The target was a GntR family transcriptional regulator from Bifidobacterium, possibly a single domain of it.

Target sequence: MTFSIDHASPIPAFDQISMQIDGLIRSGLLEPGTELPSIRRLSQDLNVSTGTVRHAYAELESRGLIITSPGRAARVAPKSKMSCDVLAAIQCLVEAARKKNVDLNATQSVLTTMWSMR

Starting nanobody, numbered sequentially: QVQLQESGGGLVQPGGSLRLSCAASGSSFRIYEMGWYRQVPGKERELVATITSGGSTYFADSARGRFTISRGNAKNTVYLQMNNLKPEDTAVYYCWSFGLSGGLTTTWGQGTQVTVSS

Backbone model:
Amino acid sequence: MTFSIDHASPIPAFDQISMQIDGLIRSGLLEPGTELPSIRRLSQDLNVSTGTVRHAYAELESRGLIITSPGRAARVAPKSKMSCDVLAAIQCLVEAARKKNVDLNATQSVLTTMWSMR
Amino acid sequence: QVQLQESGGGLVQPGGSLRLSCAASGSSFRIYEMGWYRQVPGKERELVATITSGGSTYFADSARGRFTISRGNAKNTVYLQMNNLKPEDTAVYYCWSFGLSGGLTTTWGQGTQVTVSS
Repeated sequence: MTFSIDHASPIPAFDQISMQIDGLIRSGLLEPGTELPSIRRLSQDLNVSTGTVRHAYAELESRGLIITSPGRAARVAPKSKMSCDVLAAIQCLVEAARKKNVDLNATQSVLTTMWSMR
Repeated sequence: QVQLQESGGGLVQPGGSLRLSCAASGSSFRIYEMGWYRQVPGKERELVATITSGGSTYFADSARGRFTISRGNAKNTVYLQMNNLKPEDTAVYYCWSFGLSGGLTTTWGQGTQVTVSS
């Protein structure tokens, strides 16, 4: 099953994986200390190479979002969640966009533009 | 899509025991980790214990030594055995899961009340 990886996307598979996990961690949906699946298990479930998953985990570690150590599973790092006020604003945006049937691409385009105006 | 159903909450005297259960159901999902969080009114939700599909466990300091978490024989079921309960264990206990369901995601149960009072 490849439902979480878009192989037609110009975004490399390892980036798609790291972005999904990054979002779960920063949103607080994955709490500090949560164990991530093994590289082998996730690569099988996503139907990607182990090298792809290893690369995604390395990117997350370099961002300080997970902790890895030899012989132990990767875990979500402490103090990785966004501030509550920023998360609340994002949640309000998502809810409003969904109510008005504004898709993710459109929402992202507007957000990028507004960010640049600062 | 994953649904989580908790059971086993209730009123218990200090020093007593309770066993919480949680079953995951739905279609097209895989579970990497399940566990329990609890929330006291006016406080943030806090981790109690988690268990991976491979059997690795993690406990918050407040639960270590008094609580155990186990997987059931039934597919995607976990139990939290709570012994030597104290009034400060009074909270709503939420089942939690992390896995694949349309993508990498987390899911919460509806919560079950545990009250420790004489």

All structures and binding outcomes described here came from computation, and none was measured experimentally.

With L104H in place, the first design was predicted to fall far short of the baseline, initially the starting nanobody. L104, in CDR3, had packed against target I21 and hydrogen-bonded through its backbone to target Q20. The mutant could not be placed reliably on the target, suggesting that a polar ring suited this hydrophobic helix surface poorly.

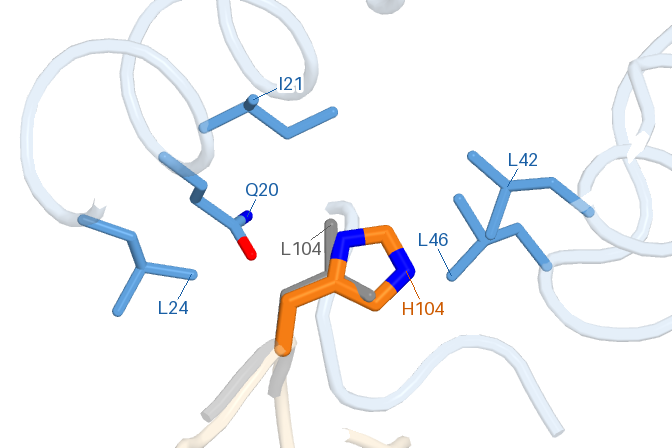
L104H overlaid on the baseline pose near target Q20, I21 and L24, with the old side chain gray, the new one orange and target residues blue. Only one of the repeated predictions is pictured each time, with dashes for its possible hydrogen bonds; the text follows the consensus of the predictions, so the two can differ.

The next design combined F98I and L104I and was modelled as a much looser binder than the baseline. In CDR3, F98 had rested against target L30, L36 and P37, and L104 against target I21. No dependable pose emerged. Both positions stayed hydrophobic, which pointed to size or shape, but the comparison could not assign the loss to either mutation.

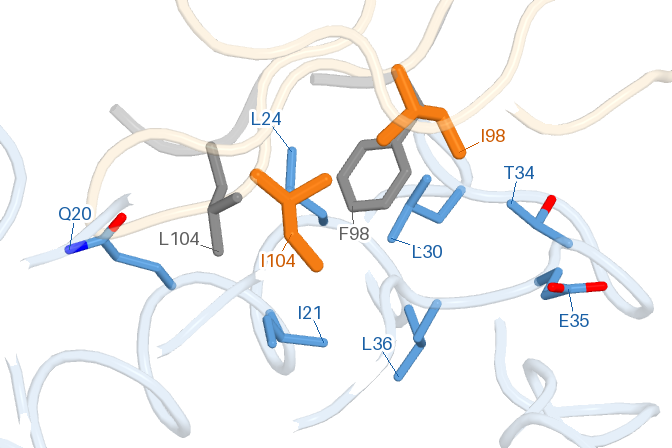
F98I and L104I overlaid on the baseline pose near target Q20, I21, L30 and L36.

According to the model, S53L with T106N likely weakened binding severely. S53 in CDR2 had hydrogen-bonded to target R41, while T106 in CDR3 had packed against target L29 and L30 and hydrogen-bonded to the backbone of the former. The bound arrangement became uncertain. Leucine lacks the serine hydroxyl and asparagine lacks the threonine methyl, and either loss could have mattered.

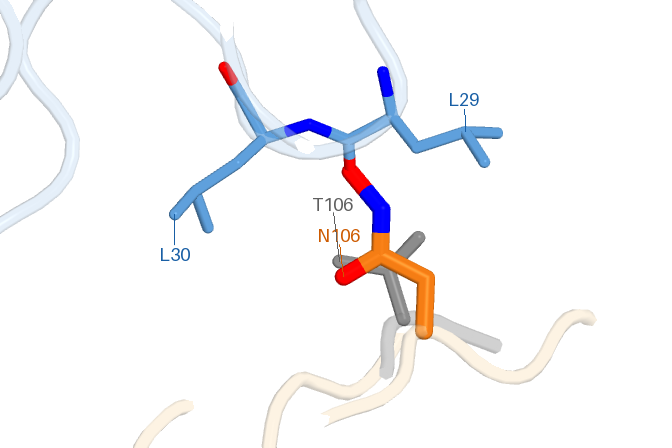
T106N beside target L29 and L30.

Together, F98L and G103Q sharply lowered predicted affinity. F98 had covered target L30, L36 and P37, whereas G103 in CDR3 had only grazed target F3, S4 and Q20. The model settled on no clear complex. Removal of the aromatic ring was a plausible cause, although the added glutamine could not be excluded.

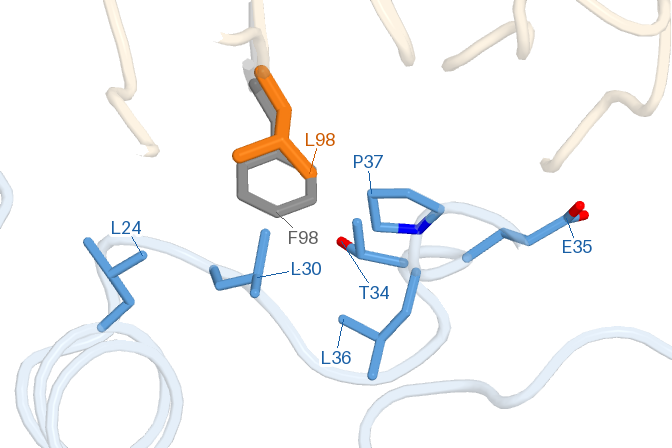
F98L near target L24, L30, L36 and P37.

Carrying F98Y alone, the binder greatly underperformed the baseline in the prediction. The ring that had met target L30, L36 and P37 was retained, yet no reliable pose remained. The only addition was a hydroxyl, so this nonpolar site probably lacked room or a bonding partner for it. Together with the isoleucine and leucine designs, this suggested a close fit to phenylalanine.

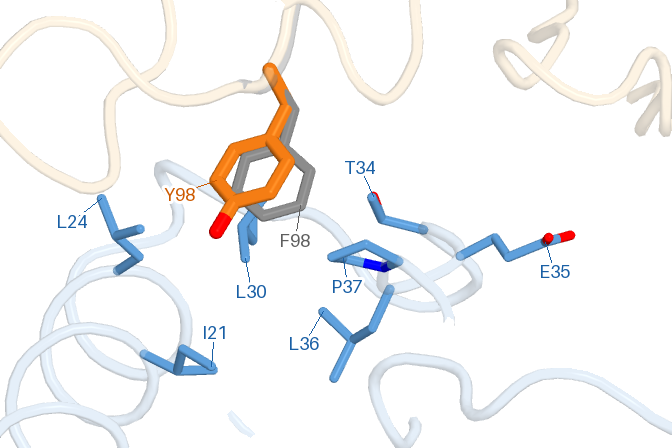
F98Y overlaid on the baseline pose near target L24, L30, L36 and P37.

The design bearing R30T and T52S was predicted to bind more loosely than the baseline. Binder R30 in CDR1 had formed a salt bridge with target D45, and T52 in CDR2 had packed against target E35. The mutant's placement was unresolved. Threonine cannot replace the charge or reach of arginine, but serine also gave up a methyl group, and the two effects were not separated.

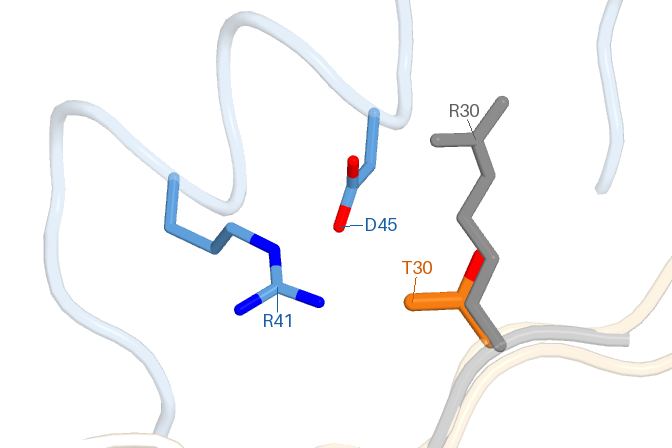
R30T near target R41 and D45.

The model indicated that Y32G with L104V likely diminished binding by a wide margin. Y32 in CDR1 had lain against target P37, R41, L42 and D45 and hydrogen-bonded to D45. Glycine removed that whole side chain, while valine shortened the one facing target I21. No trustworthy complex was obtained, consistent with lost packing at either site or both.

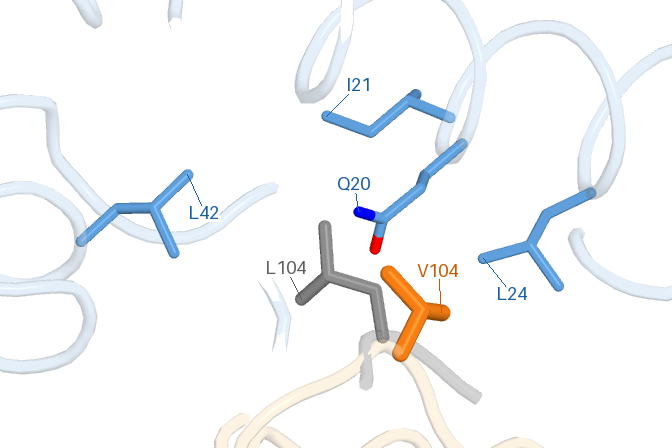
L104V overlaid on the baseline pose near target Q20, I21, L24 and L42.

S28D raised predicted affinity. S28, in CDR1, had made no consistent contact, and the aspartate only brushed M1 and F3 at the target's N-terminus. Elsewhere, binder W96 lost its packing against target T34. These changes did not explain the gain, though the new negative charge may have acted indirectly. This design became the baseline.

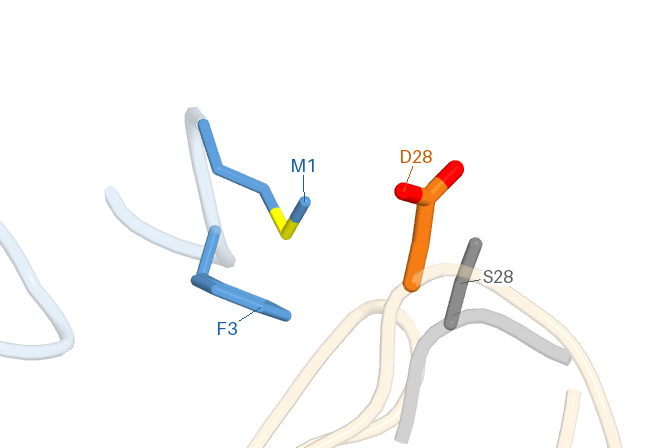
S28D near target M1 and F3.

With G103L in place, the binder roughly matched the baseline in the prediction. The glycine had skimmed target S4 and Q20, and the leucine packed against Q20. The position evidently had room for a larger side chain, but covering this polar residue brought no clear benefit. The mutation was not kept.

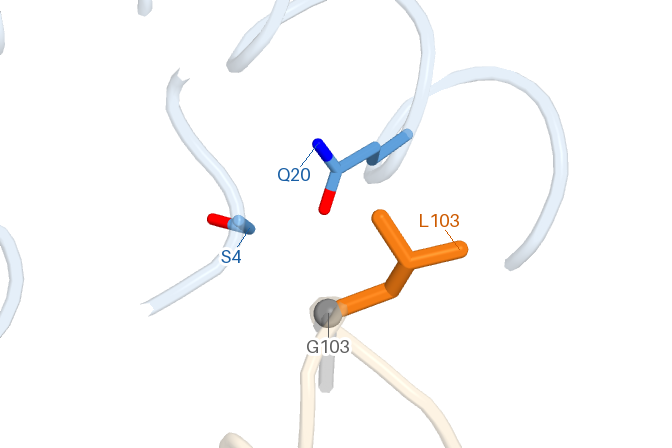
G103L near target S4 and Q20.

Pairing D28Y with L104V gave a far looser predicted binder than the baseline. Binder D28 had made only glancing contact with target M1 and F3, while L104 had packed against target I21. The model could not position the mutant with confidence. Valine at 104 had now appeared in two large losses, although here a bulky ring also replaced the favorable aspartate.

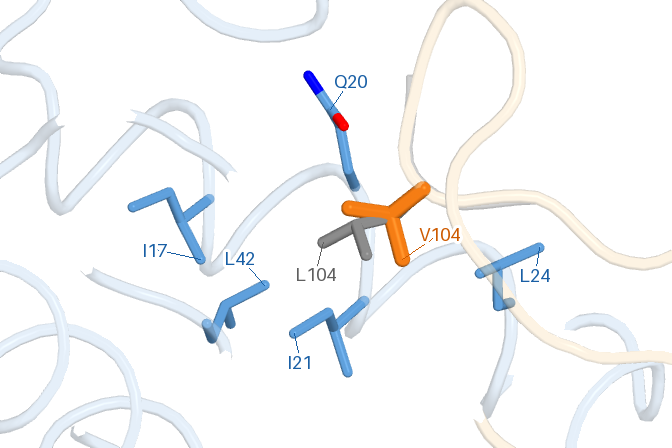
L104V near target I17, Q20, I21 and L24.

By the model's account, G103P likely had little effect on binding. Proline packed against target F3, where glycine had lightly touched target S4 and Q20. Since a rigid residue served about as well as a flexible one, the loop apparently did not depend on glycine's backbone freedom. The baseline was unchanged.

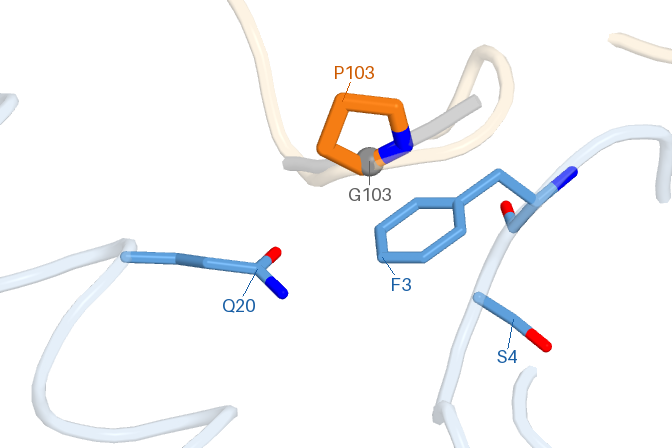
G103P near target F3, S4 and Q20.

The combination of E33D and S56T cut predicted affinity steeply. Binder E33 in CDR1 had hydrogen-bonded to the backbone of target E35, which S56 in CDR2 only grazed. No credible pose was found. Aspartate keeps the charge of glutamate but is one carbon shorter, so it may have failed to reach that backbone, although this design alone could not rule out the threonine.

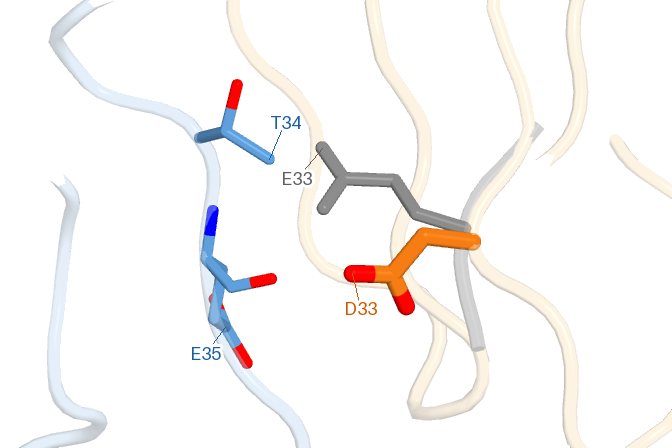
E33D overlaid on the baseline pose near target T34 and E35.

With Y32F and T106N, the binder was computed to perform far below the baseline. Phenylalanine kept the ring that had met target P37, R41 and L42 but lost the hydroxyl suited to bonding with target D45. Asparagine placed a polar amide where T106 had packed against target L29 and L30. The binding mode was left undetermined, and either mutation could have been responsible.

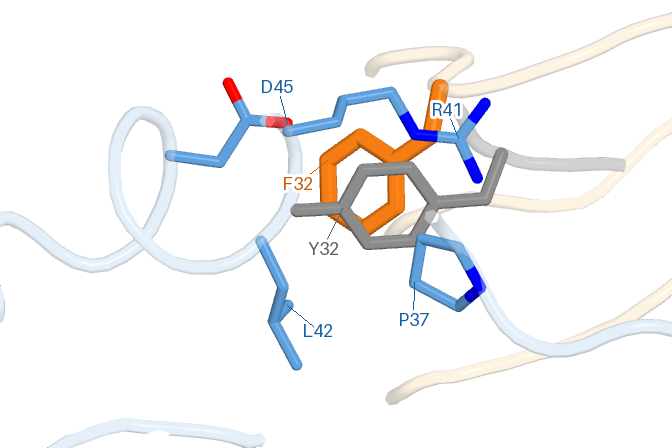
Y32F near target P37, R41, L42 and D45.

S56T on its own yielded a binder predicted to be about as tight as the baseline. Like serine, threonine only skirted target E35, now also brushing target R75, and binder G102 gained a backbone hydrogen bond to target S4. The mutation was not retained. Its neutrality implicated E33D in the earlier paired loss, suggesting that side-chain length mattered at binder position 33.

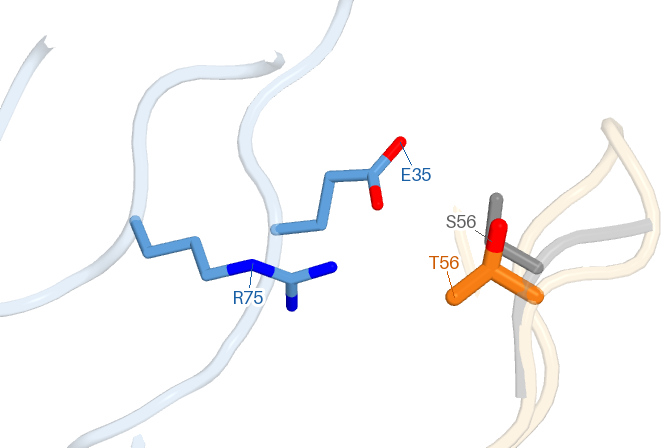
S56T near target E35 and R75.

The model suggested that Y32L with L104V likely impaired binding heavily. Leucine offered neither the flat ring nor the hydroxyl with which Y32 had engaged target P37, R41, L42 and D45, and valine again shortened the side chain facing target I21. The complex could not be modelled reliably. Every replacement of Y32, and every L104V, had accompanied a large loss, but none had been tested alone.

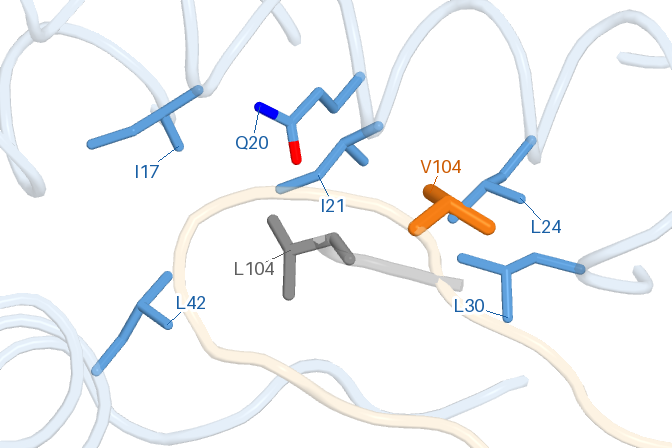
L104V overlaid on the baseline pose near target I17, Q20, I21 and L24.

Y58K and T106V together increased predicted affinity. Y58 in CDR2 had lacked a stable contact, whereas the lysine packed against target G33 and hydrogen-bonded to its backbone. V106 kept the packing of threonine against target L29 and L30, and the original T106 hydrogen bond was already absent from the baseline. A methyl in place of the hydroxyl plausibly suited those leucines, in keeping with the poor asparagine designs, but the lysine may have contributed as well. Both mutations were carried forward.

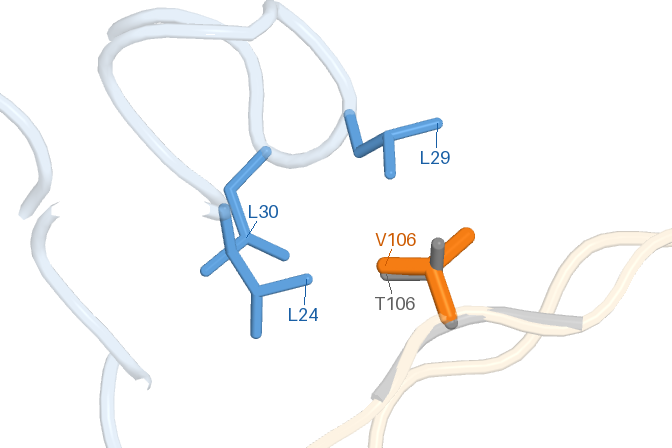
T106V near target L24, L29 and L30.

With G103L and L104I in place, the binder was predicted to outperform the baseline. L103 packed against target Q20, which glycine had only grazed. I104 preserved the backbone hydrogen bond to target Q20 and the packing against Q20 and I21, and additionally reached target I17. Binder K58 lost its hydrogen bond to target G33. Because G103L had been neutral on an earlier baseline, the isoleucine's broader fit along the helix was the likelier source of the gain, which also cast suspicion on F98I in the earlier pairing with L104I. This design became the baseline.

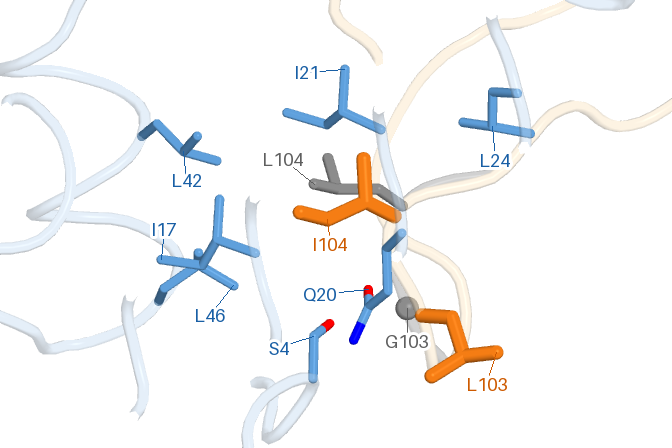
G103L and L104I near target I17, Q20, I21 and L24.

The design with D28S and I104L, both reversions, was modelled as a looser binder than the baseline. Binder S28 packed against target F3, where the aspartate had only brushed target M1. L104 kept the backbone hydrogen bond to target Q20 and the contact with I21, but no longer packed against target I17 or Q20. The result agreed with the earlier gains at both positions without apportioning the loss.

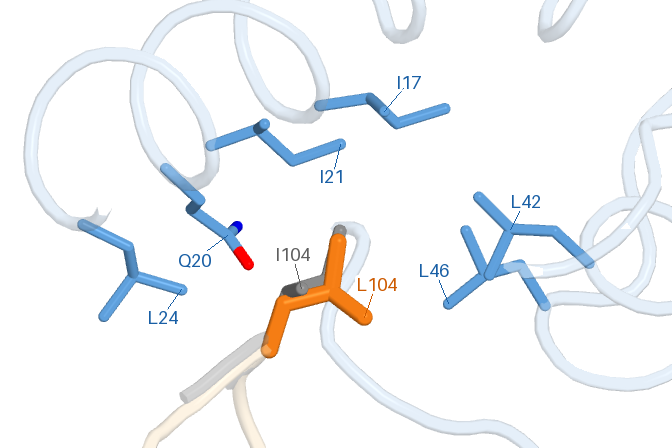
I104L near target I17, Q20, I21 and L24.

According to the model, F29L with S53R likely reduced binding drastically. Binder F29 in CDR1 had no persistent target contact, while S53 had hydrogen-bonded to target R41. No convincing pose resulted. Arginine would bring bulk and a like charge next to R41, and the loss in both S53 designs suggested a need for a small polar residue. F29L might also have disturbed the shape of CDR1.

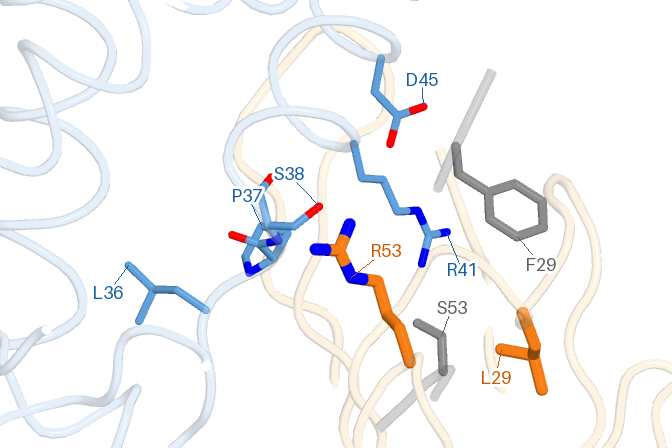
F29L and S53R overlaid on the baseline pose near target P37, S38, R41 and D45.

The best design overall carried S28D, Y58K, G103L, L104I and T106V. It was predicted to bind far better than the starting nanobody, with a confidently modelled interface.

Final sequence: QVQLQESGGGLVQPGGSLRLSCAASGSDFRIYEMGWYRQVPGKERELVATITSGGSTKFADSARGRFTISRGNAKNTVYLQMNNLKPEDTAVYYCWSFGLSGLITVTWGQGTQVTVSS

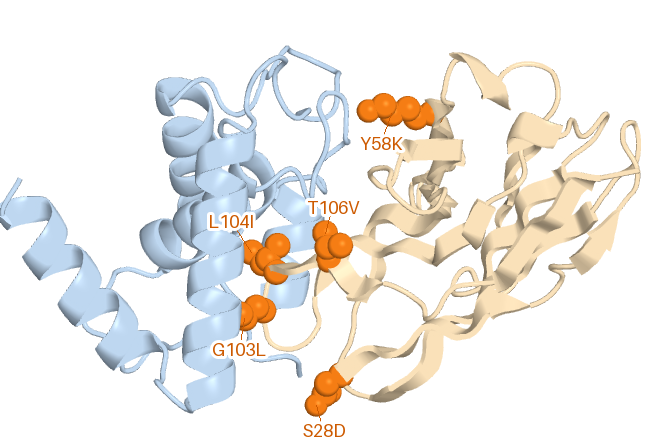
The final complex, with the target pale blue, the binder pale orange and the side chains that differ from the start shown as orange spheres.

Taken together, the predictions favored a binder that laid closely fitting hydrophobic CDR3 side chains across the target. Phenylalanine was preferred at binder position 98, against target L24, L30, L36 and P37, and isoleucine at 104, against target I17, Q20 and I21. Valine suited position 106 beside target L29. In the final model, binder W96 also packed against target L30 and hydrogen-bonded to the backbone of target L29, and binder L100 met target D45 and L46, although neither binder residue was varied.

At the charged part of the site, the predictions favored keeping binder R30 and Y32 to engage target D45, and the small polar S53 to bond with target R41, though the evidence came from paired mutations. Glutamate was preferred to aspartate at binder position 33, even though its hydrogen bond was not evident in the final model. Aspartate at binder position 28 helped for reasons the contacts left unclear, lysine at 58 was part of a favorable pair, and positions 56 and 103 tolerated some change.

The clearest mutations to avoid were F98Y and L104H, each of which put a polar group against a hydrophobic surface and alone caused a large predicted loss. On evidence from pairs, the predictions also disfavored aliphatic residues at binder position 98, valine at 104, asparagine at 106, bulky residues at 53 and any tested replacement of Y32.